Designing a nanobody against a streptococcal PH domain protein

The target is a PH domain-containing protein from Streptococcus, possibly just one domain of the full protein. Its binding site combines a polar loop with a more hydrophobic surface built around strands and a helix.

Target sequence: MKEQLKLAPKENQPVRKHRTVFTSTKGLIRKQKWVVLDIDEYGMTYRSKPGYKGEMFSSMYIVLQEIKIDERSFTLTIKKNDHEVYVIDLKKLDGDLWSNFQIIKEKITSFAGNKLRN

Starting nanobody (VHH): QLQLVESGGGLVQAGGSLRLSCTASGSYPNMGWFRQGPGKEREFVAVILGSGGSTYYVDSVKGRFTISRDNAKNTLYLQMNSLKSEDTAVYYCAAWENDGLSNGYWGKGTRVTVSS

Co-folded model of the target and the binder:
Amino acid sequence: MKEQLKLAPKENQPVRKHRTVFTSTKGLIRKQKWVVLDIDEYGMTYRSKPGYKGEMFSSMYIVLQEIKIDERSFTLTIKKNDHEVYVIDLKKLDGDLWSNFQIIKEKITSFAGNKLRN
Amino acid sequence: QLQLVESGGGLVQAGGSLRLSCTASGSYPNMGWFRQGPGKEREFVAVILGSGGSTYYVDSVKGRFTISRDNAKNTLYLQMNSLKSEDTAVYYCAAWENDGLSNGYWGKGTRVTVSS
């Protein structure tokens, strides 16, 4: 194939029915969509803004100290250690805020309930 | 595309040991072992993160399994001691960049059967 930008599917990847991707276009002059939160059964990736601006992390749940879910502020707080704490603002996600929050809460509870606090 | 080839699986009696190997066609900062038992979904076993290598294990294998890697050979190992019947699974090697496991590469797996 001559199109190097079209990658073949990666071999042996598990079925990705547990992966959920949340995007945003909010607050962008050009309305360029970007992935804010990518969650699966092993971990998550967070990006606060498109590109290399703002906070970004990717982590497996096993290395995290705690996760807090705040329904009143619609935030996730991810504590990796005493010096690495990330606050994820779910209000900027595309789609219905309440529906997104419930899905994220369900997935975090299912995949990383032992890390949940409060 | 990165290629990962697992080996070392087989049939072993409970209490026995096996050593799994996974040879990668290139270098990645994060590697790990996952397993899929009969009728179950693929689950985390052990990972080694970064070139200097913090290790993490699922609780059920702590004290029994040891993950290690040889960066010069692009090879990941899993030493499995005190094997139990519940360790029976296909064991998969994975390798990924710091952009997350969801973008990672996986091997075909090697079968481990622990008989009682």
């Amino acid at each position: 194939m001559k199109e190097q930008l079209k990658l073949a599917p990666k071999e042996n990847q598990p079925v990705r029915k547990h992966r959920t991707v949340f995007t945003s276009t909010k607050g962008l002059i050009r309305k360029q969509k970007w992935v804010v939160l990518d969650i699966d059964e092993y971990g998550m990736t967070y990006r606060s803004k498109p590109g290399y601006k703002g906070e970004m992390f990717s982590s497996m749940y096993i290395v995290l100290q705690e996760i807090k879910i705040d329904e009143r502020s619609f935030t996730l707080t991810i504590k990796k250690n005493d010096h690495e704490v990330y606050v994820i603002d779910l209000k900027k996600l595309d789609g219905d805020l309440w529906s997104n929050f419930q899905i994220i809460k369900e997935k975090i509870t299912s995949f990383a309930g032992n890390k949940l606090r409060n | 595309q990165l290629q990962l080839v697992e080996s070392g699986g087989g049939l072993v009696q409970a209490g026995g040991s096996l050593r799994l190997s996974c040879t990668a066609s290139g270098s990645y900062p994060n590697m790990g072992w996952f397993r899929q038992g009969p009728g179950k979904e693929r689950e985390f076993v052990a990972v080694i993160l970064g070139s200097g290598g913090s290790t993490y294990y699922v609780d059920s294998v702590k004290g029994r399994f040891t993950i290690s890697r040889d960066n010069a050979k692009n090879t990941l190992y899993l030493q499995m001691n005190s094997l139990k019947s519940e360790d029976t699974a296909v064991y998969y090697c994975a390798a990924w960049e710091n952009d997350g496991l969801s973008n990672g590469y996986w091997g075909k797996g090697t079968r481990v059967t622990v008989s009682s």

Numbering runs sequentially along each chain, not by an antibody scheme. All structures and binding outcomes here are computed, not measured.

In the starting model, the nanobody's Phe34, Phe44, Val47 and Trp96 gather around target Met60, its Leu101 rests on target Tyr42, and its Tyr56 covers target Ile62 and Val63. Binder residues 103 to 106 follow the target loop from Lys10 to Pro14. Each design modifies the best sequence so far, called the working design.

Relative to the starting nanobody, D99P/N103T/G104A is predicted to bind worse. Pro99 leans on target Ser58 and Ala104 keeps a backbone hydrogen bond with target Gln13, but Thr103 lacks the one Asn103 makes with target Lys10. The nanobody shifts, and its Trp106 stops packing against target Asn12. No single mutation can be blamed.

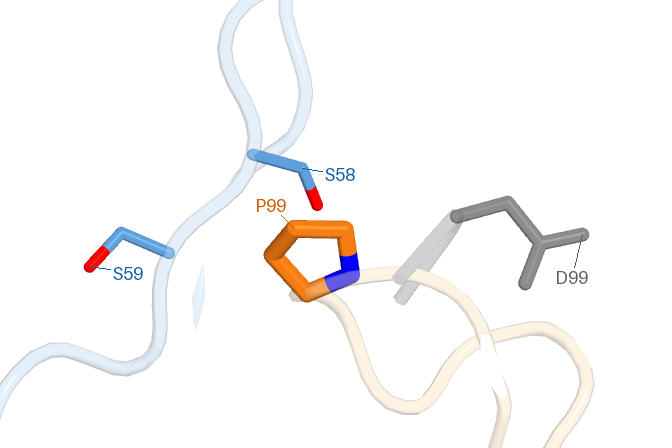
D99P near target Ser58 and Ser59, with the earlier binder overlaid on the new pose (old side chain gray, new orange, target blue). These views use one predicted model apiece and draw its polar contacts as dashes; the text counts only contacts that most of the models share.

The G104N variant is expected to bind less avidly than the starting nanobody. Gly104's backbone hydrogen bond with target Gln13 fades to a light touch, and the shifted binder loses another between its Arg42 and target Tyr42. Glycine's small size or flexibility may let the chain lie close to the target loop.

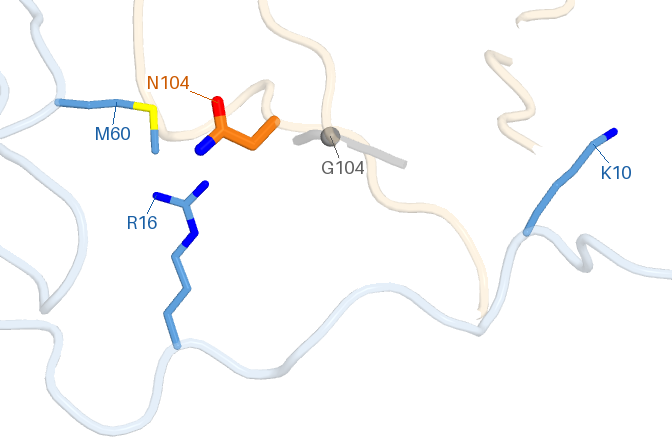
G104N with target Lys10, Arg16 and Met60.

V47M/Y56W, compared with the starting nanobody, is predicted to enhance affinity, and it becomes the working design. Position 47 still meets target Met60, and position 56 still covers target Ile62 and Val63, while binder Trp96 eases off Met60. Larger side chains may fit this hydrophobic surface more fully, but the contacts do not explain the gain or show which mutation supplies it.

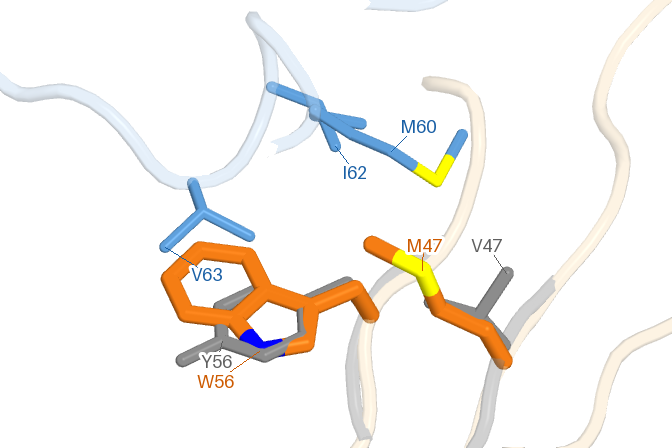
Y56W and V47M beside target Met60, Ile62 and Val63.

Relative to this working design, W56Y/L101T is predicted to bind far worse. Beforehand, Trp56 covers target Ile62 and Val63 and Leu101 lies against target Tyr42. The variant cannot be placed reliably, so its contacts are unknown. Since the starting nanobody accommodates Tyr56, suspicion falls on the smaller, more polar threonine, though that change is not isolated.

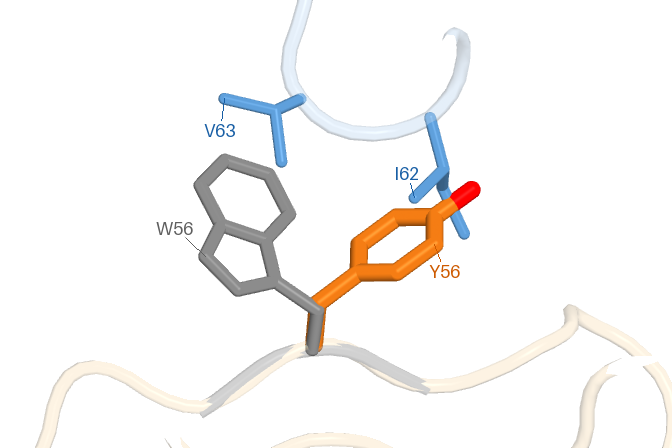
W56Y near target Ile62 and Val63, with the variant overlaid on the earlier design's pose.

The W56Y/W96L variant is expected to bind less avidly than the working design. Tyr56 keeps tryptophan's partners, and Leu96 packs against target Met60, which Trp96 only grazes. The binder moves and adds other contacts, including one from its Leu101 to target Met44, so the contacts leave this loss unexplained.

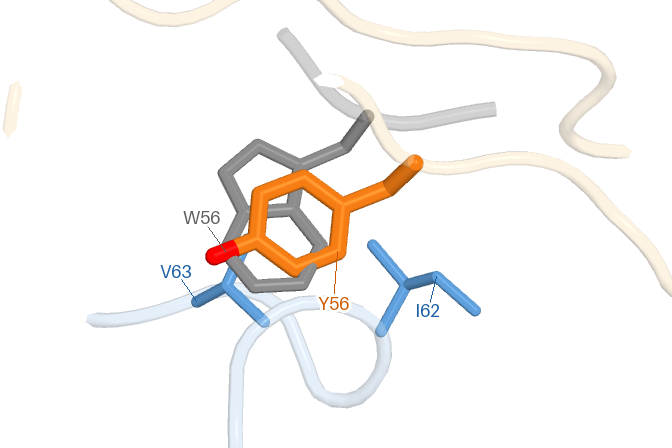
W56Y beside target Ile62 and Val63.

W56Y/W96N/G100L is predicted to enhance affinity greatly over the working design, and all three mutations are carried forward. Where Gly100 only brushes the surface, Leu100 nestles against target Gly43, Ser58, Ser59 and Met60. Nearby, binder Asn98 settles on Ser58, and binder Asp99 meets Ser59 and forms a backbone-to-backbone hydrogen bond with Met60. Binder Leu101 leaves target Tyr42.

Leu100 plausibly anchors this loop by burying its hydrophobic side chain. Asn96 hardly reaches the target, though removing tryptophan could make room. Their separate contributions are unknown.

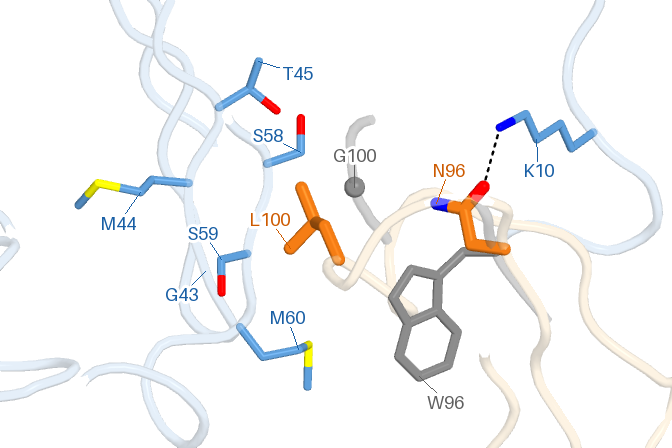
G100L and W96N with target Lys10, Gly43 and Ser58 to Met60, the earlier binder overlaid on the new pose.

Relative to the new working design, L100G/N103Y/G104A is predicted to bind far worse. Gly100 merely skims the strand that leucine packs against, and Tyr103 finds no stable partner, whereas Asn103 hydrogen-bonds with target Lys10 and Gln13. Ala104 keeps its backbone bond, but the binder shifts, apparently loosened on both the strands and the polar loop.

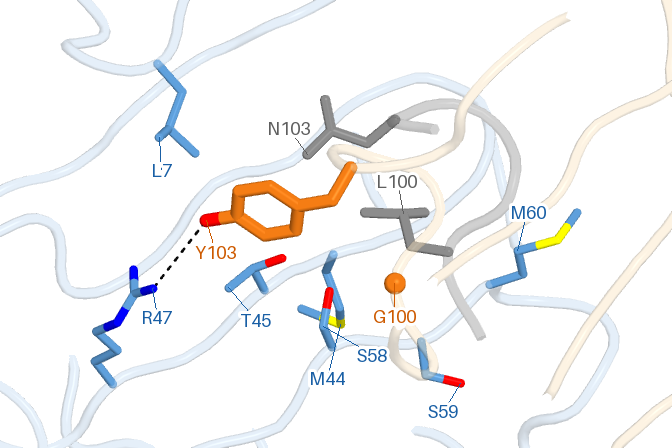
L100G and N103Y with target residues including Met44, Thr45, Ser58, Ser59 and Met60.

The M47V/N96F/L100G variant is expected to bind much less avidly than the working design. Val47 and Phe96 both contact target Met60, but binder Phe34 and Phe44 lose it. Gly100 offers a backbone hydrogen bond with target Ser58 in place of leucine's broad packing. In this combination, a ring at 96 seems a poor substitute for leucine at 100.

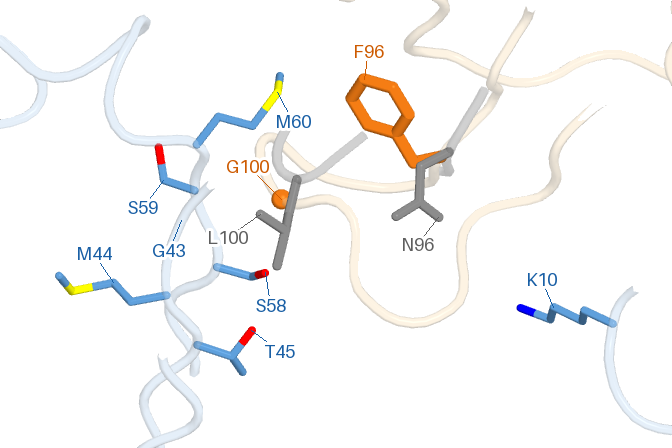
L100G and N96F with target residues including Lys10, Gly43, Ser58 and Met60.

L101I, compared with the working design, is predicted to enhance affinity, and it is kept. Both isomers rest on target Met60, while binder Asn103 trades a hydrogen bond with target Gln13 for one with target Arg16. Isoleucine branches closer to the backbone and may subtly reshape the binder loop, although the contacts give no clear cause.

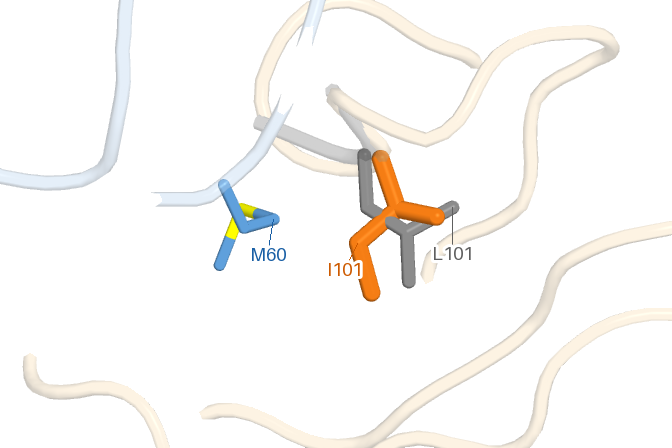
L101I beside target Met60.

Relative to the working design, now carrying Ile101, N98T is predicted to bind about the same and is not adopted. Threonine sits against target Ser58 just as asparagine does, suggesting that either small polar side chain serves.

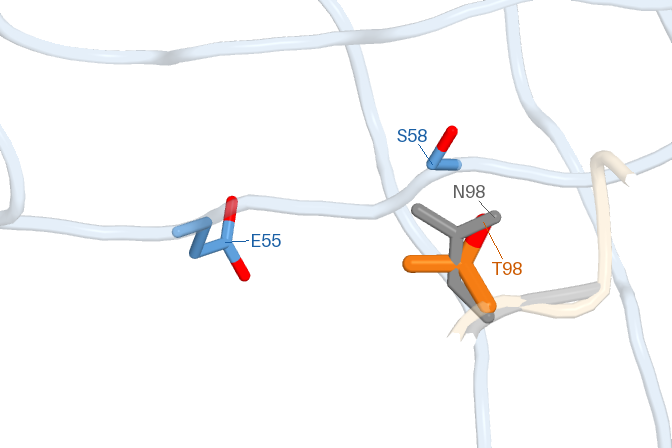
N98T near target Glu55 and Ser58.

The L100I/N103M variant is expected to bind far less avidly than the working design. In the shifted complex, Ile100 retains only a glancing contact with target Ser58. Met103 grazes target Met60 and lacks asparagine's hydrogen bonds to target Lys10, Gln13 and Arg16. Altered branching at 100, lost polarity at 103, or both could be responsible.

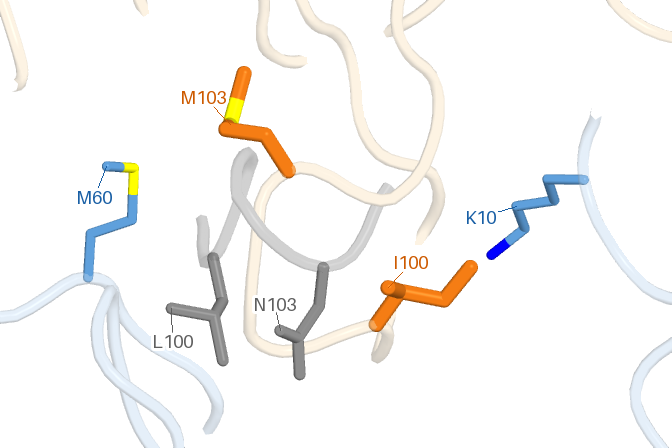
L100I and N103M with target Lys10 and Met60, the earlier binder overlaid on the new pose.

G104Q is predicted to reduce affinity sharply compared with the working design. The backbone hydrogen bond with target Gln13 disappears, the nanobody moves, and its Asp99 loses backbone pairing with target Met60. As with G104N, an added side chain here appears to disturb contacts well beyond its own position.

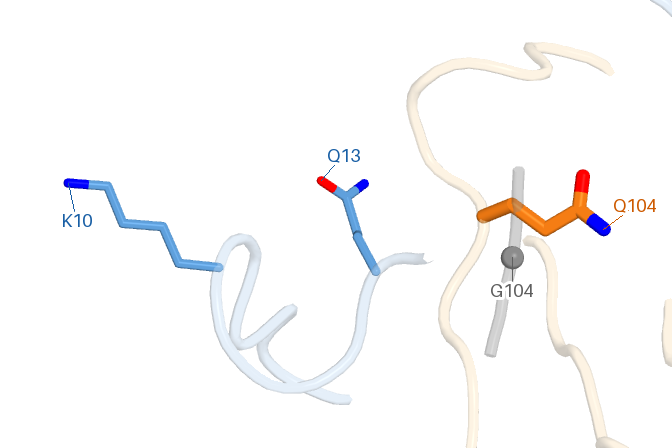
G104Q near target Lys10 and Gln13.

Relative to the working design, D99T/G104A is predicted to bind far worse. Thr99 rests on target Ser58, giving up aspartate's packing against target Ser59, backbone bond with Met60 and salt bridge with Lys80. Ala104 has no lasting contact in place of glycine's bond to target Gln13. Neutral threonine cannot replace a charge pair, but either mutation could drive the loss.

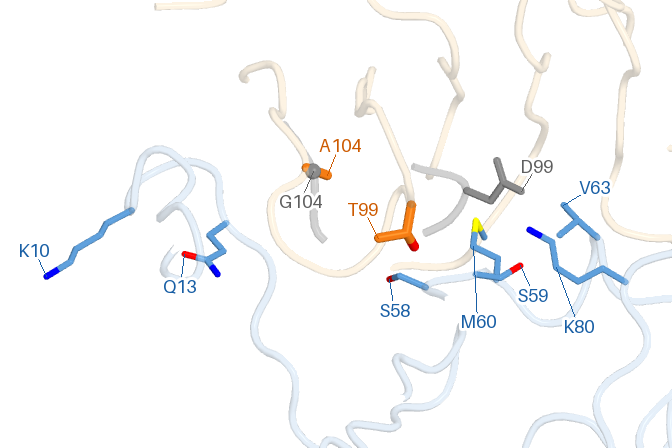
D99T and G104A with target residues including Gln13, Ser58, Ser59, Met60 and Lys80.

The N98Q/N103W variant is expected to bind much less avidly than the working design. Gln98 loses hold of target Ser58, and Trp103 abandons the polar loop for target Met60. The binder shifts and its Phe34 leaves Met60, so the large ring may be competing for a surface that is already well covered.

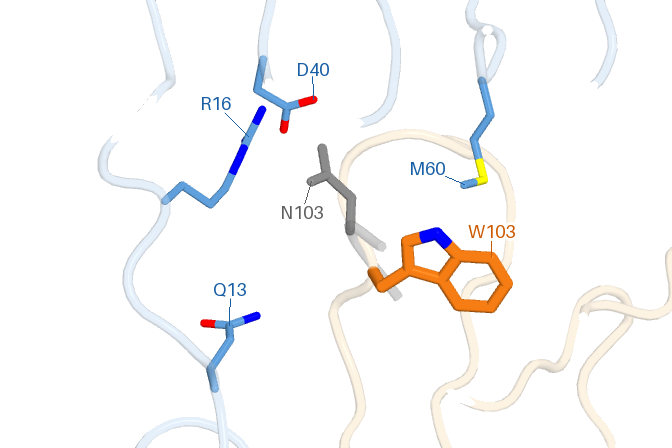
N103W with target Gln13, Arg16, Asp40 and Met60.

N103D is predicted to preserve affinity, and the working design stays as it is. Aspartate, nearly the same shape as asparagine, keeps the backbone hydrogen bonds with target Lys10 and Gln13. The bond to target Arg16 goes, while binder Trp106 gains backbone pairing with target Glu11. Compact shape and hydrogen bonding seem to matter more here than charge.

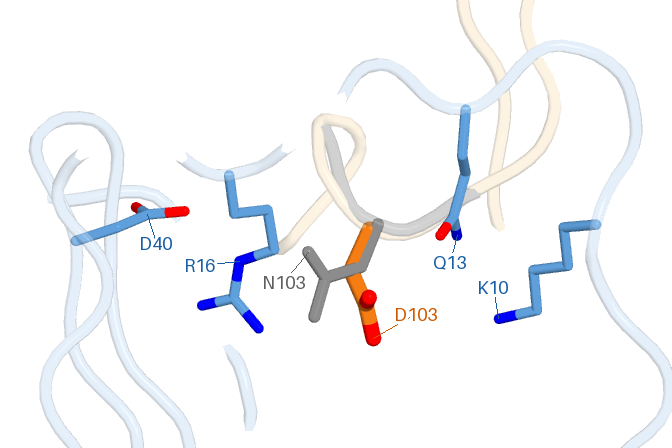
N103D with target Lys10, Gln13, Arg16 and Asp40.

Relative to the working design, N103F/G104A is predicted to bind far worse. Phe103, like Trp103, turns to target Met60 and makes none of asparagine's hydrogen bonds, while Ala104 only brushes target Gln13. The binder shifts, and its Met47, Asn98 and Asp99 also lose packing contacts. Added hydrophobic contact apparently cannot compensate.

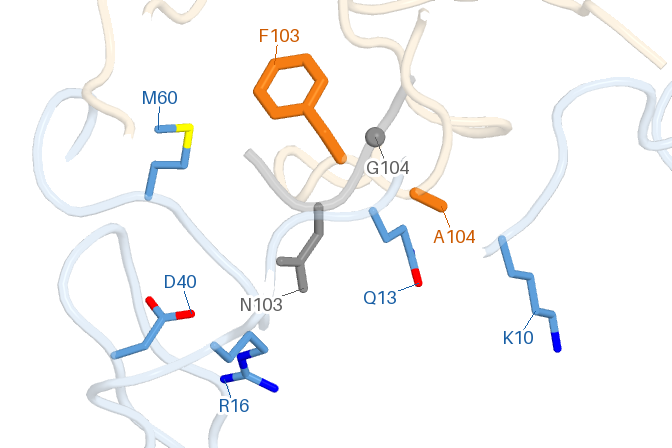
N103F and G104A with target Lys10, Gln13, Arg16, Asp40 and Met60.

The best design overall is V47M/W96N/G100L/L101I, with position 56 back at tyrosine. It is predicted to bind far better than the starting nanobody, and its interface is modelled with confidence.

Final sequence: QLQLVESGGGLVQAGGSLRLSCTASGSYPNMGWFRQGPGKEREFVAMILGSGGSTYYVDSVKGRFTISRDNAKNTLYLQMNSLKSEDTAVYYCAANENDLISNGYWGKGTRVTVSS

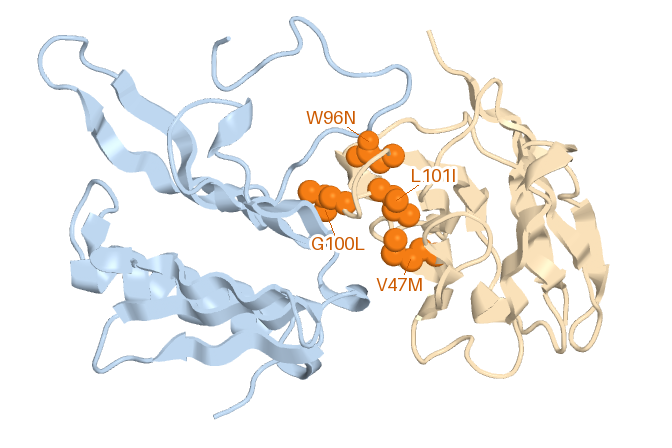
The whole final complex, with the target pale blue, the binder pale orange and side chains that differ from the start as orange spheres.

Against this target, the predictions favor hydrophobic cover around Met60, supplied by binder Phe34, Phe44, Met47, Leu100 and Ile101, with an aromatic residue at 56 over target Ile62 and Val63. They favor leucine at 100 together with the smaller Asn96, and isoleucine over leucine at 101. Binder Asp99 offers backbone pairing and a charge to match target Lys80, while position 98 accepts asparagine or threonine.

Along the target's polar loop, the predictions favor asparagine or aspartate at binder position 103 and glycine at 104, with Tyr105 and Trp106 packing alongside. They argue most directly against asparagine or glutamine at 104. Designs with alanine there, a bulky hydrophobic residue at 103, or a replacement for Asp99 or Leu100 are also predicted to bind worse, though that evidence comes only from combined mutations.